Researcher: The target is a bacterial GIY-YIG domain-containing protein, possibly just one domain of it: MHFAYMVRCSDNSLYSGYTKGNGPEKRIEMHNRGIGSKYTRARLPVKLVYFEKFQSKSEAMKREYAFKKLNKKQKEKLVKEFGME

The starting antibody Fv is: VH: EVQLVESGGGVVQPGRSLRLSCAASGFKFRVYAMHWVRQAPGKGPEWVAVILGLTGKTHSADSVKGRFTISRDNSFNTLYLQMNSLGPEDTAVYYCARSSIRGTQDISNNGMGFWGQGTLVTVSS VL: QSVLTQPPSVSGAPGQRVTISCTGSSSNIGAGYEVHWYQQLPGRAPKLLIFDDDKRHSGVPDRFSGSKSGTSASLAITGLQTEDEAYYYCQSWDNSLKGNVFGGGTKVTVL

Predicted starting complex, target first:
Amino acid sequence: MHFAYMVRCSDNSLYSGYTKGNGPEKRIEMHNRGIGSKYTRARLPVKLVYFEKFQSKSEAMKREYAFKKLNKKQKEKLVKEFGME
Amino acid sequence: EVQLVESGGGVVQPGRSLRLSCAASGFKFRVYAMHWVRQAPGKGPEWVAVILGLTGKTHSADSVKGRFTISRDNSFNTLYLQMNSLGPEDTAVYYCARSSIRGTQDISNNGMGFWGQGTLVTVSS
Amino acid sequence: QSVLTQPPSVSGAPGQRVTISCTGSSSNIGAGYEVHWYQQLPGRAPKLLIFDDDKRHSGVPDRFSGSKSGTSASLAITGLQTEDEAYYYCQSWDNSLKGNVFGGGTKVTVL
Repeated sequence: MHFAYMVRCSDNSLYSGYTKGNGPEKRIEMHNRGIGSKYTRARLPVKLVYFEKFQSKSEAMKREYAFKKLNKKQKEKLVKEFGME
Repeated sequence: EVQLVESGGGVVQPGRSLRLSCAASGFKFRVYAMHWVRQAPGKGPEWVAVILGLTGKTHSADSVKGRFTISRDNSFNTLYLQMNSLGPEDTAVYYCARSSIRGTQDISNNGMGFWGQGTLVTVSS
Repeated sequence: QSVLTQPPSVSGAPGQRVTISCTGSSSNIGAGYEVHWYQQLPGRAPKLLIFDDDKRHSGVPDRFSGSKSGTSASLAITGLQTEDEAYYYCQSWDNSLKGNVFGGGTKVTVL
């Protein structure tokens, strides 16, 4: 399975990523261990607040790229409507 | 607690229409894929249709394509199945079902984690 | 008839292990699509047991387990109990039919 996701960082920023697996949770654990990305390593702890599941890697990566084009207001709307926070 | 309650079943003549409803509660309806699944007397389940949570994308089985339309109203947490041109082969208990996880964007490969108790549709002359 | 083939019945004594096969094809399980398993008691709706091949749904005892290999899947019930007497269905996606498909069902009888 493939996931496009967003995490809430300690500075209240949102970080978007892509991961493959049985869920995004293992990737979030990697972030919180400081082995996820340079951005999140400086902003621990992080919390999963949004995700979308895809059958295809290409569709998940396309969606993750689209998240990076969104402004904060647009990302916050997606997170709020998803209701994980 | 997750609850799904189907309604709108009944006895109808061939060629008629019915609209089924499924009232959902106990979860954030908007973000889950929803399904209709039917089971004819003495038979196994047959998948009918899916509607995705976030995008509202739909897909139906070939046996009902063009006759049945799945839809949802996220404001009232309600799933619908519009059934047109009913025939005897459509006689079944119709179940509303929710996907196991939120946020799926594929119409394929869904586990159905929660089911209602069903509503009986009988198509009889 | 069923795209996914299951034995019509299996039986075992209390405490024993039973397995239920689910045989598909290259258009479904063999294409890598996940398998889900449901229990159905008489007069009741199906209940999800196993999803995504081997993940237990919330509240399902660990004596239920699933596996998948090639074009086939299997549900195992260990420590068989009288309340396990039910119908069991596998389900996957079929790429030729472009739809979710269920097996024909297996009656588990506890002796």

Where do they meet?

Modeller: The structures and binding changes here all come from computation, with nothing measured. Numbering is sequential along each chain; H: and L: mark the heavy and light chains, and target residues have no prefix. CDR-H3 runs along the strand from F51 to F54 and reaches Q55. CDR-H1 and CDR-H2 meet helical F82, while CDR-L2 touches M1 and N22.

Researcher: Does H:K28→Y/H:D106→Y impair binding?

Modeller: Yes, predicted binding is severely impaired. H:K28 originally rests against F82 and G83, while H:D106 contacts F54 and Q55 and hydrogen-bonds to the Q55 backbone. The variant has no reliable pose, and either bulky ring could be responsible.

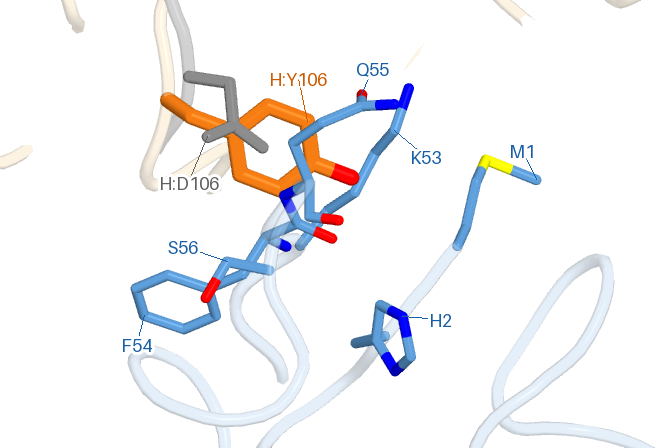
H:D106→Y overlaid on the earlier pose near F54 and Q55, with the old side chain gray, the new orange and target residues blue. Only one of the repeated predictions is pictured each time, with dashes for its possible hydrogen bonds; some don't hold up in repeat predictions, and the text doesn't count them.

Researcher: What would you anticipate from H:D106→S/L:K98→D?

Modeller: A predicted decline, with uncertain placement. Serine may be too short to replace aspartate at Q55, though the charge reversal at L:K98, which has no steady target contact, could also matter.

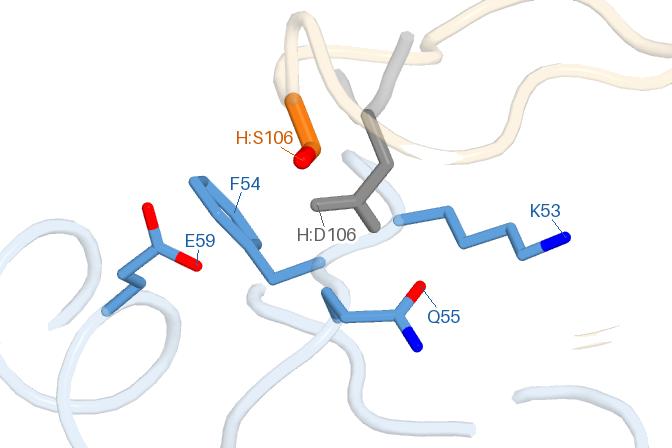
H:D106→S beside K53, F54 and Q55.

Researcher: Does H:D106→N/H:N109→Q raise, lower or preserve binding?

Modeller: It lowers predicted binding sharply. Asparagine keeps the shape of H:D106 without its charge, and glutamine lengthens H:N109, which only grazes K53. No dependable pose emerges to separate their effects.

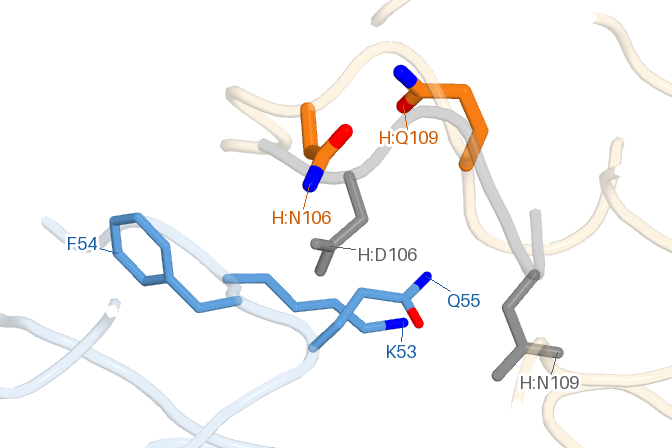
H:D106→N/H:N109→Q near K53, F54 and Q55.

Researcher: How would H:S108→Q/L:K55→Y change engagement?

Modeller: Modelled engagement weakens greatly. H:S108 starts out brushing Q55, and L:K55 lies against N22. Larger side chains may crowd these spots, but their new positions are uncertain.

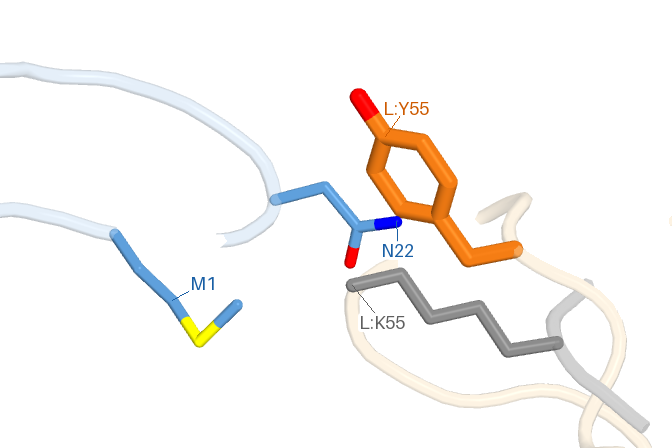
L:K55→Y beside M1 and N22.

Researcher: Your verdict on H:L54→N/H:R102→M: tighter, looser or the same?

Modeller: Much looser in the prediction, with no settled pose. H:L54 contacts E52 and F82; H:R102 lies against F51 and F82 and hydrogen-bonds to the F82 backbone. Methionine cannot donate that bond, and asparagine gives up leucine's nonpolar surface, so both may cost something.

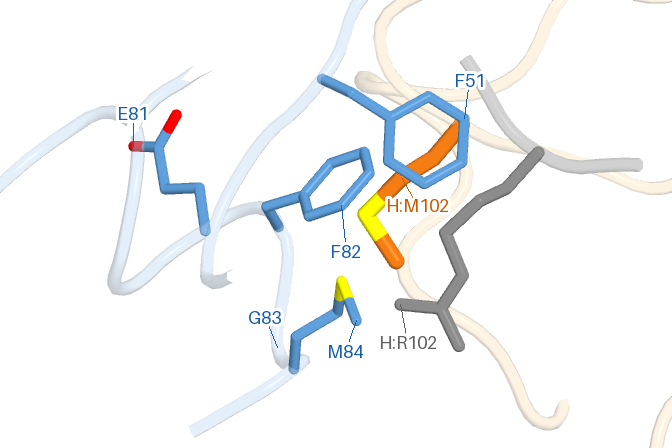
H:R102→M near F51, F82 and G83.

Researcher: Does H:Q105→V/H:D106→S help or hurt?

Modeller: It is predicted to hurt badly, and placement is unreliable. H:Q105 spans E52 and F54 while pairing backbone to backbone with K53. The earlier step containing H:D106→S loses less, hinting that short, branched valine fits poorly, although the accompanying replacements differ.

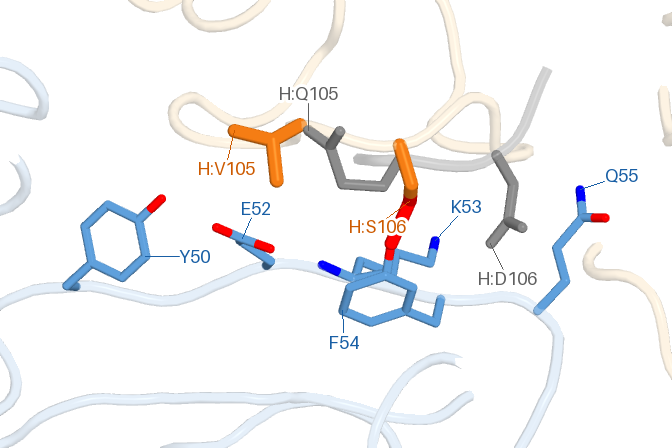
H:Q105→V/H:D106→S along E52 to Q55.

Researcher: Is binding impaired by H:R102→I/H:G103→Q?

Modeller: Yes, heavily, by prediction, and no trustworthy pose remains. Isoleucine lacks arginine's hydrogen-bond donors. H:G103 also pairs with the K53 backbone, an approach that a side chain might obstruct.

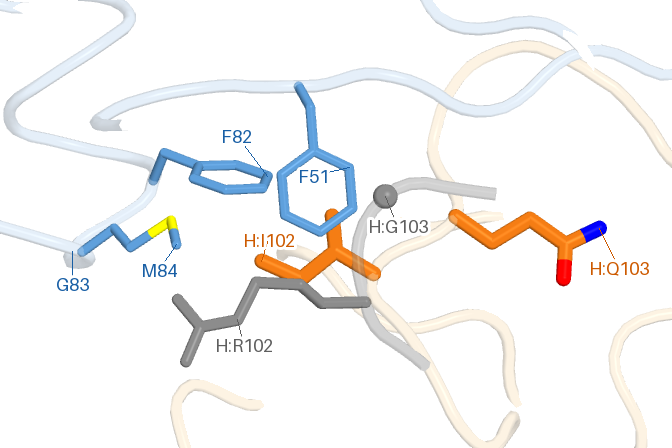
H:R102→I/H:G103→Q overlaid on the earlier pose near F51 and F82.

Researcher: What do you expect from H:G103→A/H:D106→Q?

Modeller: A steep computed decline, without a clear pose. Even a methyl group might disturb glycine's pairing with K53, but losing the aspartate at Q55 could equally explain it.

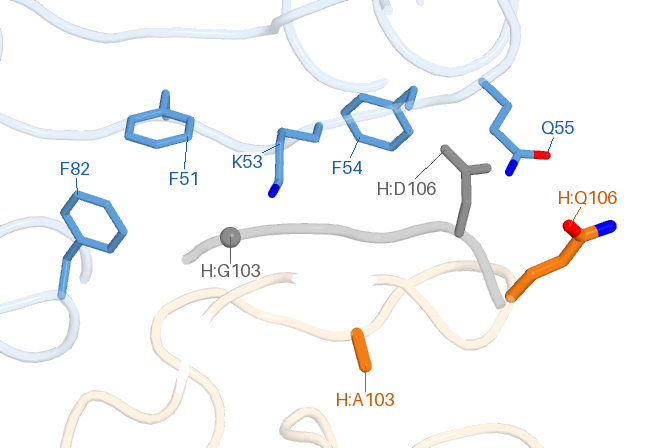
H:G103→A/H:D106→Q near K53, F54 and Q55.

Researcher: Would H:T104→V raise, lower or preserve binding?

Modeller: It raises predicted binding and becomes the current lead. Both residues only skim K53, and H:I101 loses its contact there, so the contacts don't explain the gain. Exchanging a hydroxyl for a methyl keeps the branching and may favor the loop's bound shape.

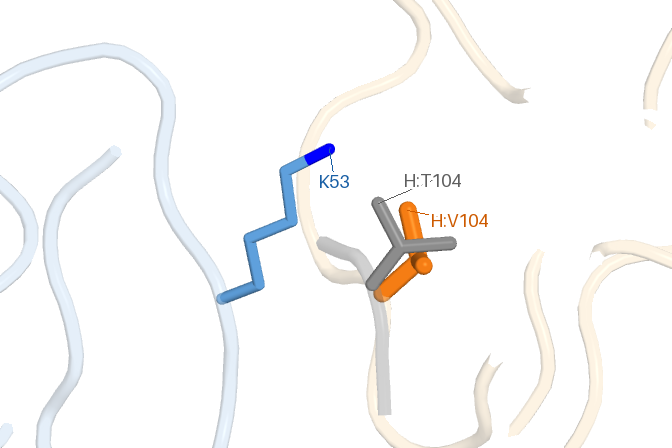
H:T104→V beside K53.

Researcher: What does H:L54→I/L:E34→L do to engagement?

Modeller: It strengthens modelled engagement, and both replacements join the current lead. H:I54 keeps leucine's contact with E52. L:L34 settles against M1, which glutamate hardly reaches. A nonpolar partner plausibly suits methionine, but neither replacement appears alone.

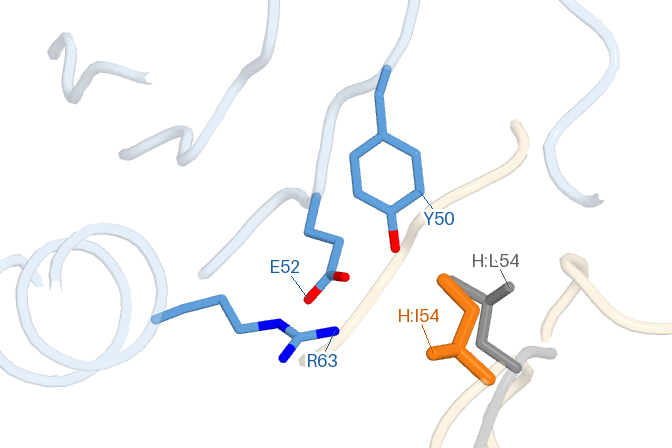
H:L54→I near Y50, E52 and R63.

Researcher: Is L:G99→A tighter, looser or the same?

Modeller: About the same in the prediction, so it is not kept. Neither residue steadily contacts the target, and a new hydrogen bond from H:N109 to Q55 brings no evident benefit.

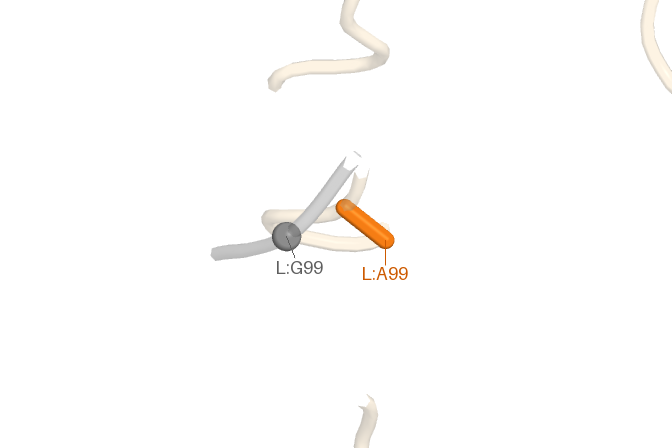
L:G99→A, with no target residue close enough to draw.

Researcher: Does H:I107→F/L:G99→A help or hurt?

Modeller: It helps predicted binding, and the current lead takes both. Neither position has a steady target contact before or after. Since L:G99→A alone is neutral, phenylalanine probably drives the gain, perhaps by supporting CDR-H3 or by acting together with the alanine.

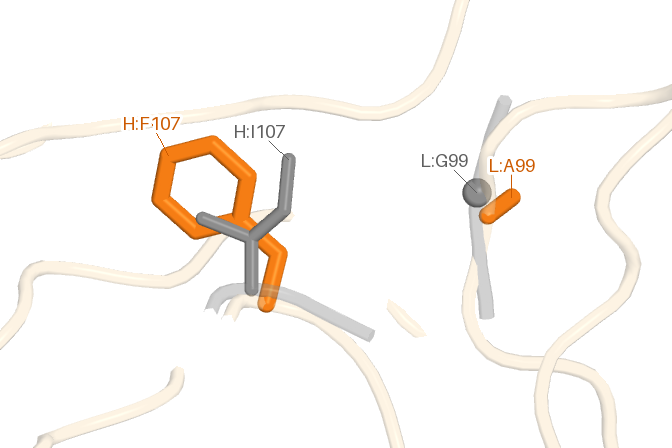
H:I107→F/L:G99→A, with no target residue within drawing range.

Researcher: Does H:Q105→H impair binding?

Modeller: Yes, the predicted loss is large. Histidine keeps glutamine's contacts and adds a hydrogen bond to E52. Elsewhere, H:I101 regains K53, H:N109 reaches M1, and H:D106 trades packing on Q55 for a bond to its backbone. However, H:I54 leaves E52 and H:N109 loses its backbone hydrogen bond with K53. The ring may unsettle the surrounding fit despite the added bonds.

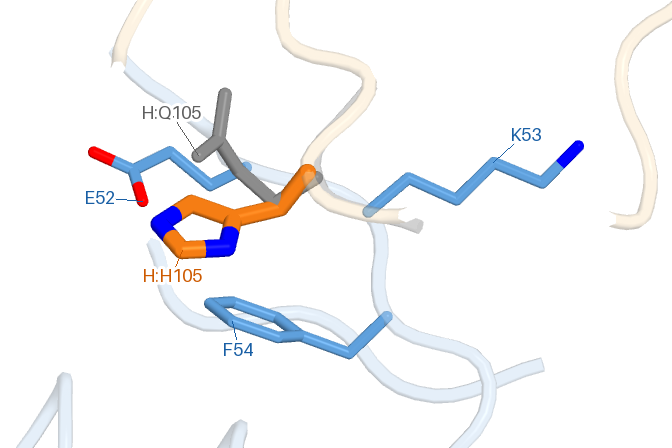
H:Q105→H beside E52, K53 and F54.

Researcher: What would you anticipate with H:K28→S?

Modeller: A large predicted decline. Lysine lies against G83, whereas serine only brushes F82 and G83, suggesting that reach or positive charge matters. H:R30 gains contact with E81 and H:D106 bonds to the Q55 backbone, while H:N109 again loses its bond with K53.

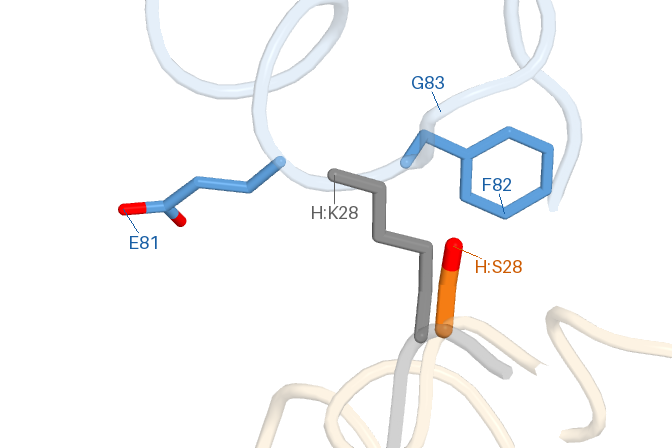
H:K28→S near E81, F82 and G83.

Researcher: Does H:R30→S raise, lower or preserve binding?

Modeller: It preserves predicted binding, and the current lead stands. Arginine and serine both make only marginal contact with E81. The H:N109 bond with K53 disappears here too, so its loss alone is unlikely to explain the previous two declines.

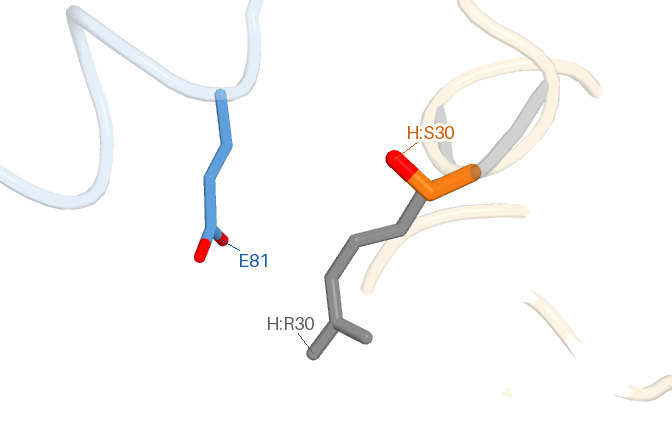
H:R30→S beside E81.

Researcher: How would H:Q105→P affect engagement?

Modeller: It greatly weakens computed engagement, leaving no credible pose. Proline lacks a backbone NH and restricts the loop, probably disrupting the pairing with K53 as well as giving up glutamine's reach across E52 and F54.

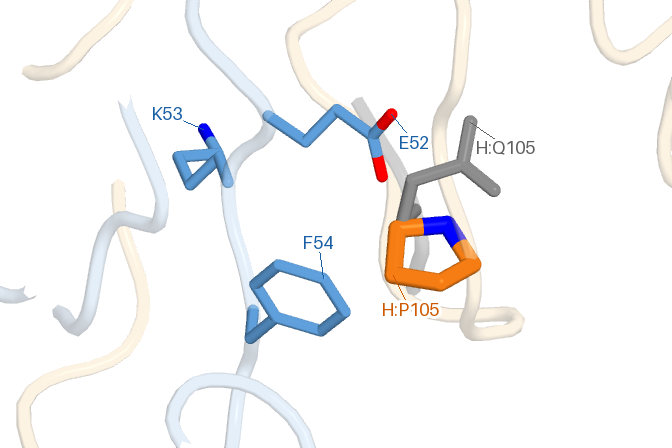
H:Q105→P near E52, K53 and F54.

Researcher: And your verdict on H:G103→K/H:N109→Q?

Modeller: Far looser, as predicted binding goes, with placement unresolved. Lysine may crowd the glycine's pairing with K53, while glutamine may misalign the hydrogen bonds H:N109 makes with K53 and Q55. Either could be responsible.

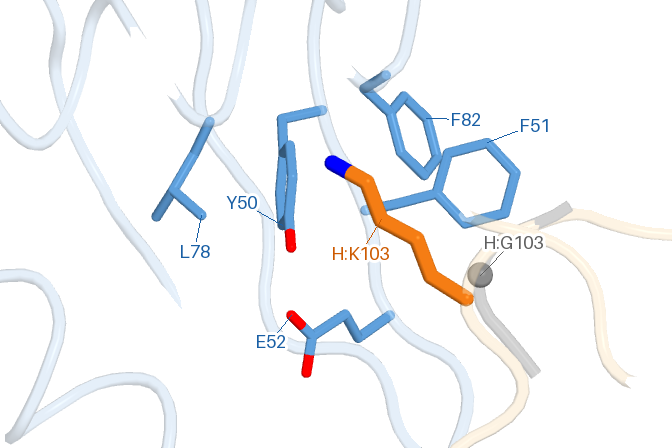
H:G103→K overlaid on the earlier pose near F51, E52 and F82.

Researcher: Which design is best overall?

Modeller: The one carrying H:L54→I/H:T104→V/H:I107→F/L:E34→L/L:G99→A. It has a confidently modelled interface and far better predicted binding than the start: VH: EVQLVESGGGVVQPGRSLRLSCAASGFKFRVYAMHWVRQAPGKGPEWVAVILGITGKTHSADSVKGRFTISRDNSFNTLYLQMNSLGPEDTAVYYCARSSIRGVQDFSNNGMGFWGQGTLVTVSS VL: QSVLTQPPSVSGAPGQRVTISCTGSSSNIGAGYLVHWYQQLPGRAPKLLIFDDDKRHSGVPDRFSGSKSGTSASLAITGLQTEDEAYYYCQSWDNSLKANVFGGGTKVTVL

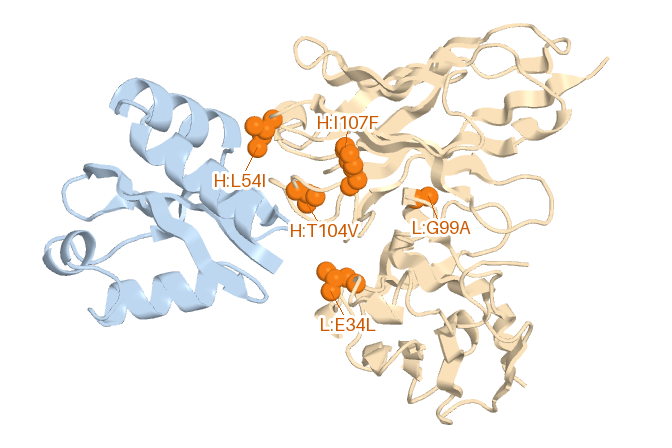
The final complex, with the target pale blue, the binder pale orange and the changed side chains as orange spheres.

Researcher: So what does this target want from a binder?

Modeller: The predictions favor a CDR-H3 that pairs with the K53 backbone through H:G103 and H:Q105, with flexible glutamine spanning E52 and F54. H:R102 supplies a long hydrogen-bond donor, lying against F51, F82 and M84 and bonding to the F82 and G83 backbones. Small polar residues H:D106, H:S108 and H:N109 meet Q55, along with L:Y33. The case for keeping H:R102, H:G103 and these small polar residues rests on contacts and paired replacements.

Around that core, the predictions favor long H:K28 at G83, L:D52 forming a salt bridge with K53, and L:K55 bonding to the N22 backbone. Nonpolar H:V31, H:I54 and L:L34 meet F82, E52 and M1 respectively, while hydrophobic H:V104 and probably H:F107 help with little or no direct contact. Avoid histidine or proline in place of H:Q105 and serine in place of H:K28, and be wary of any side chain at H:G103.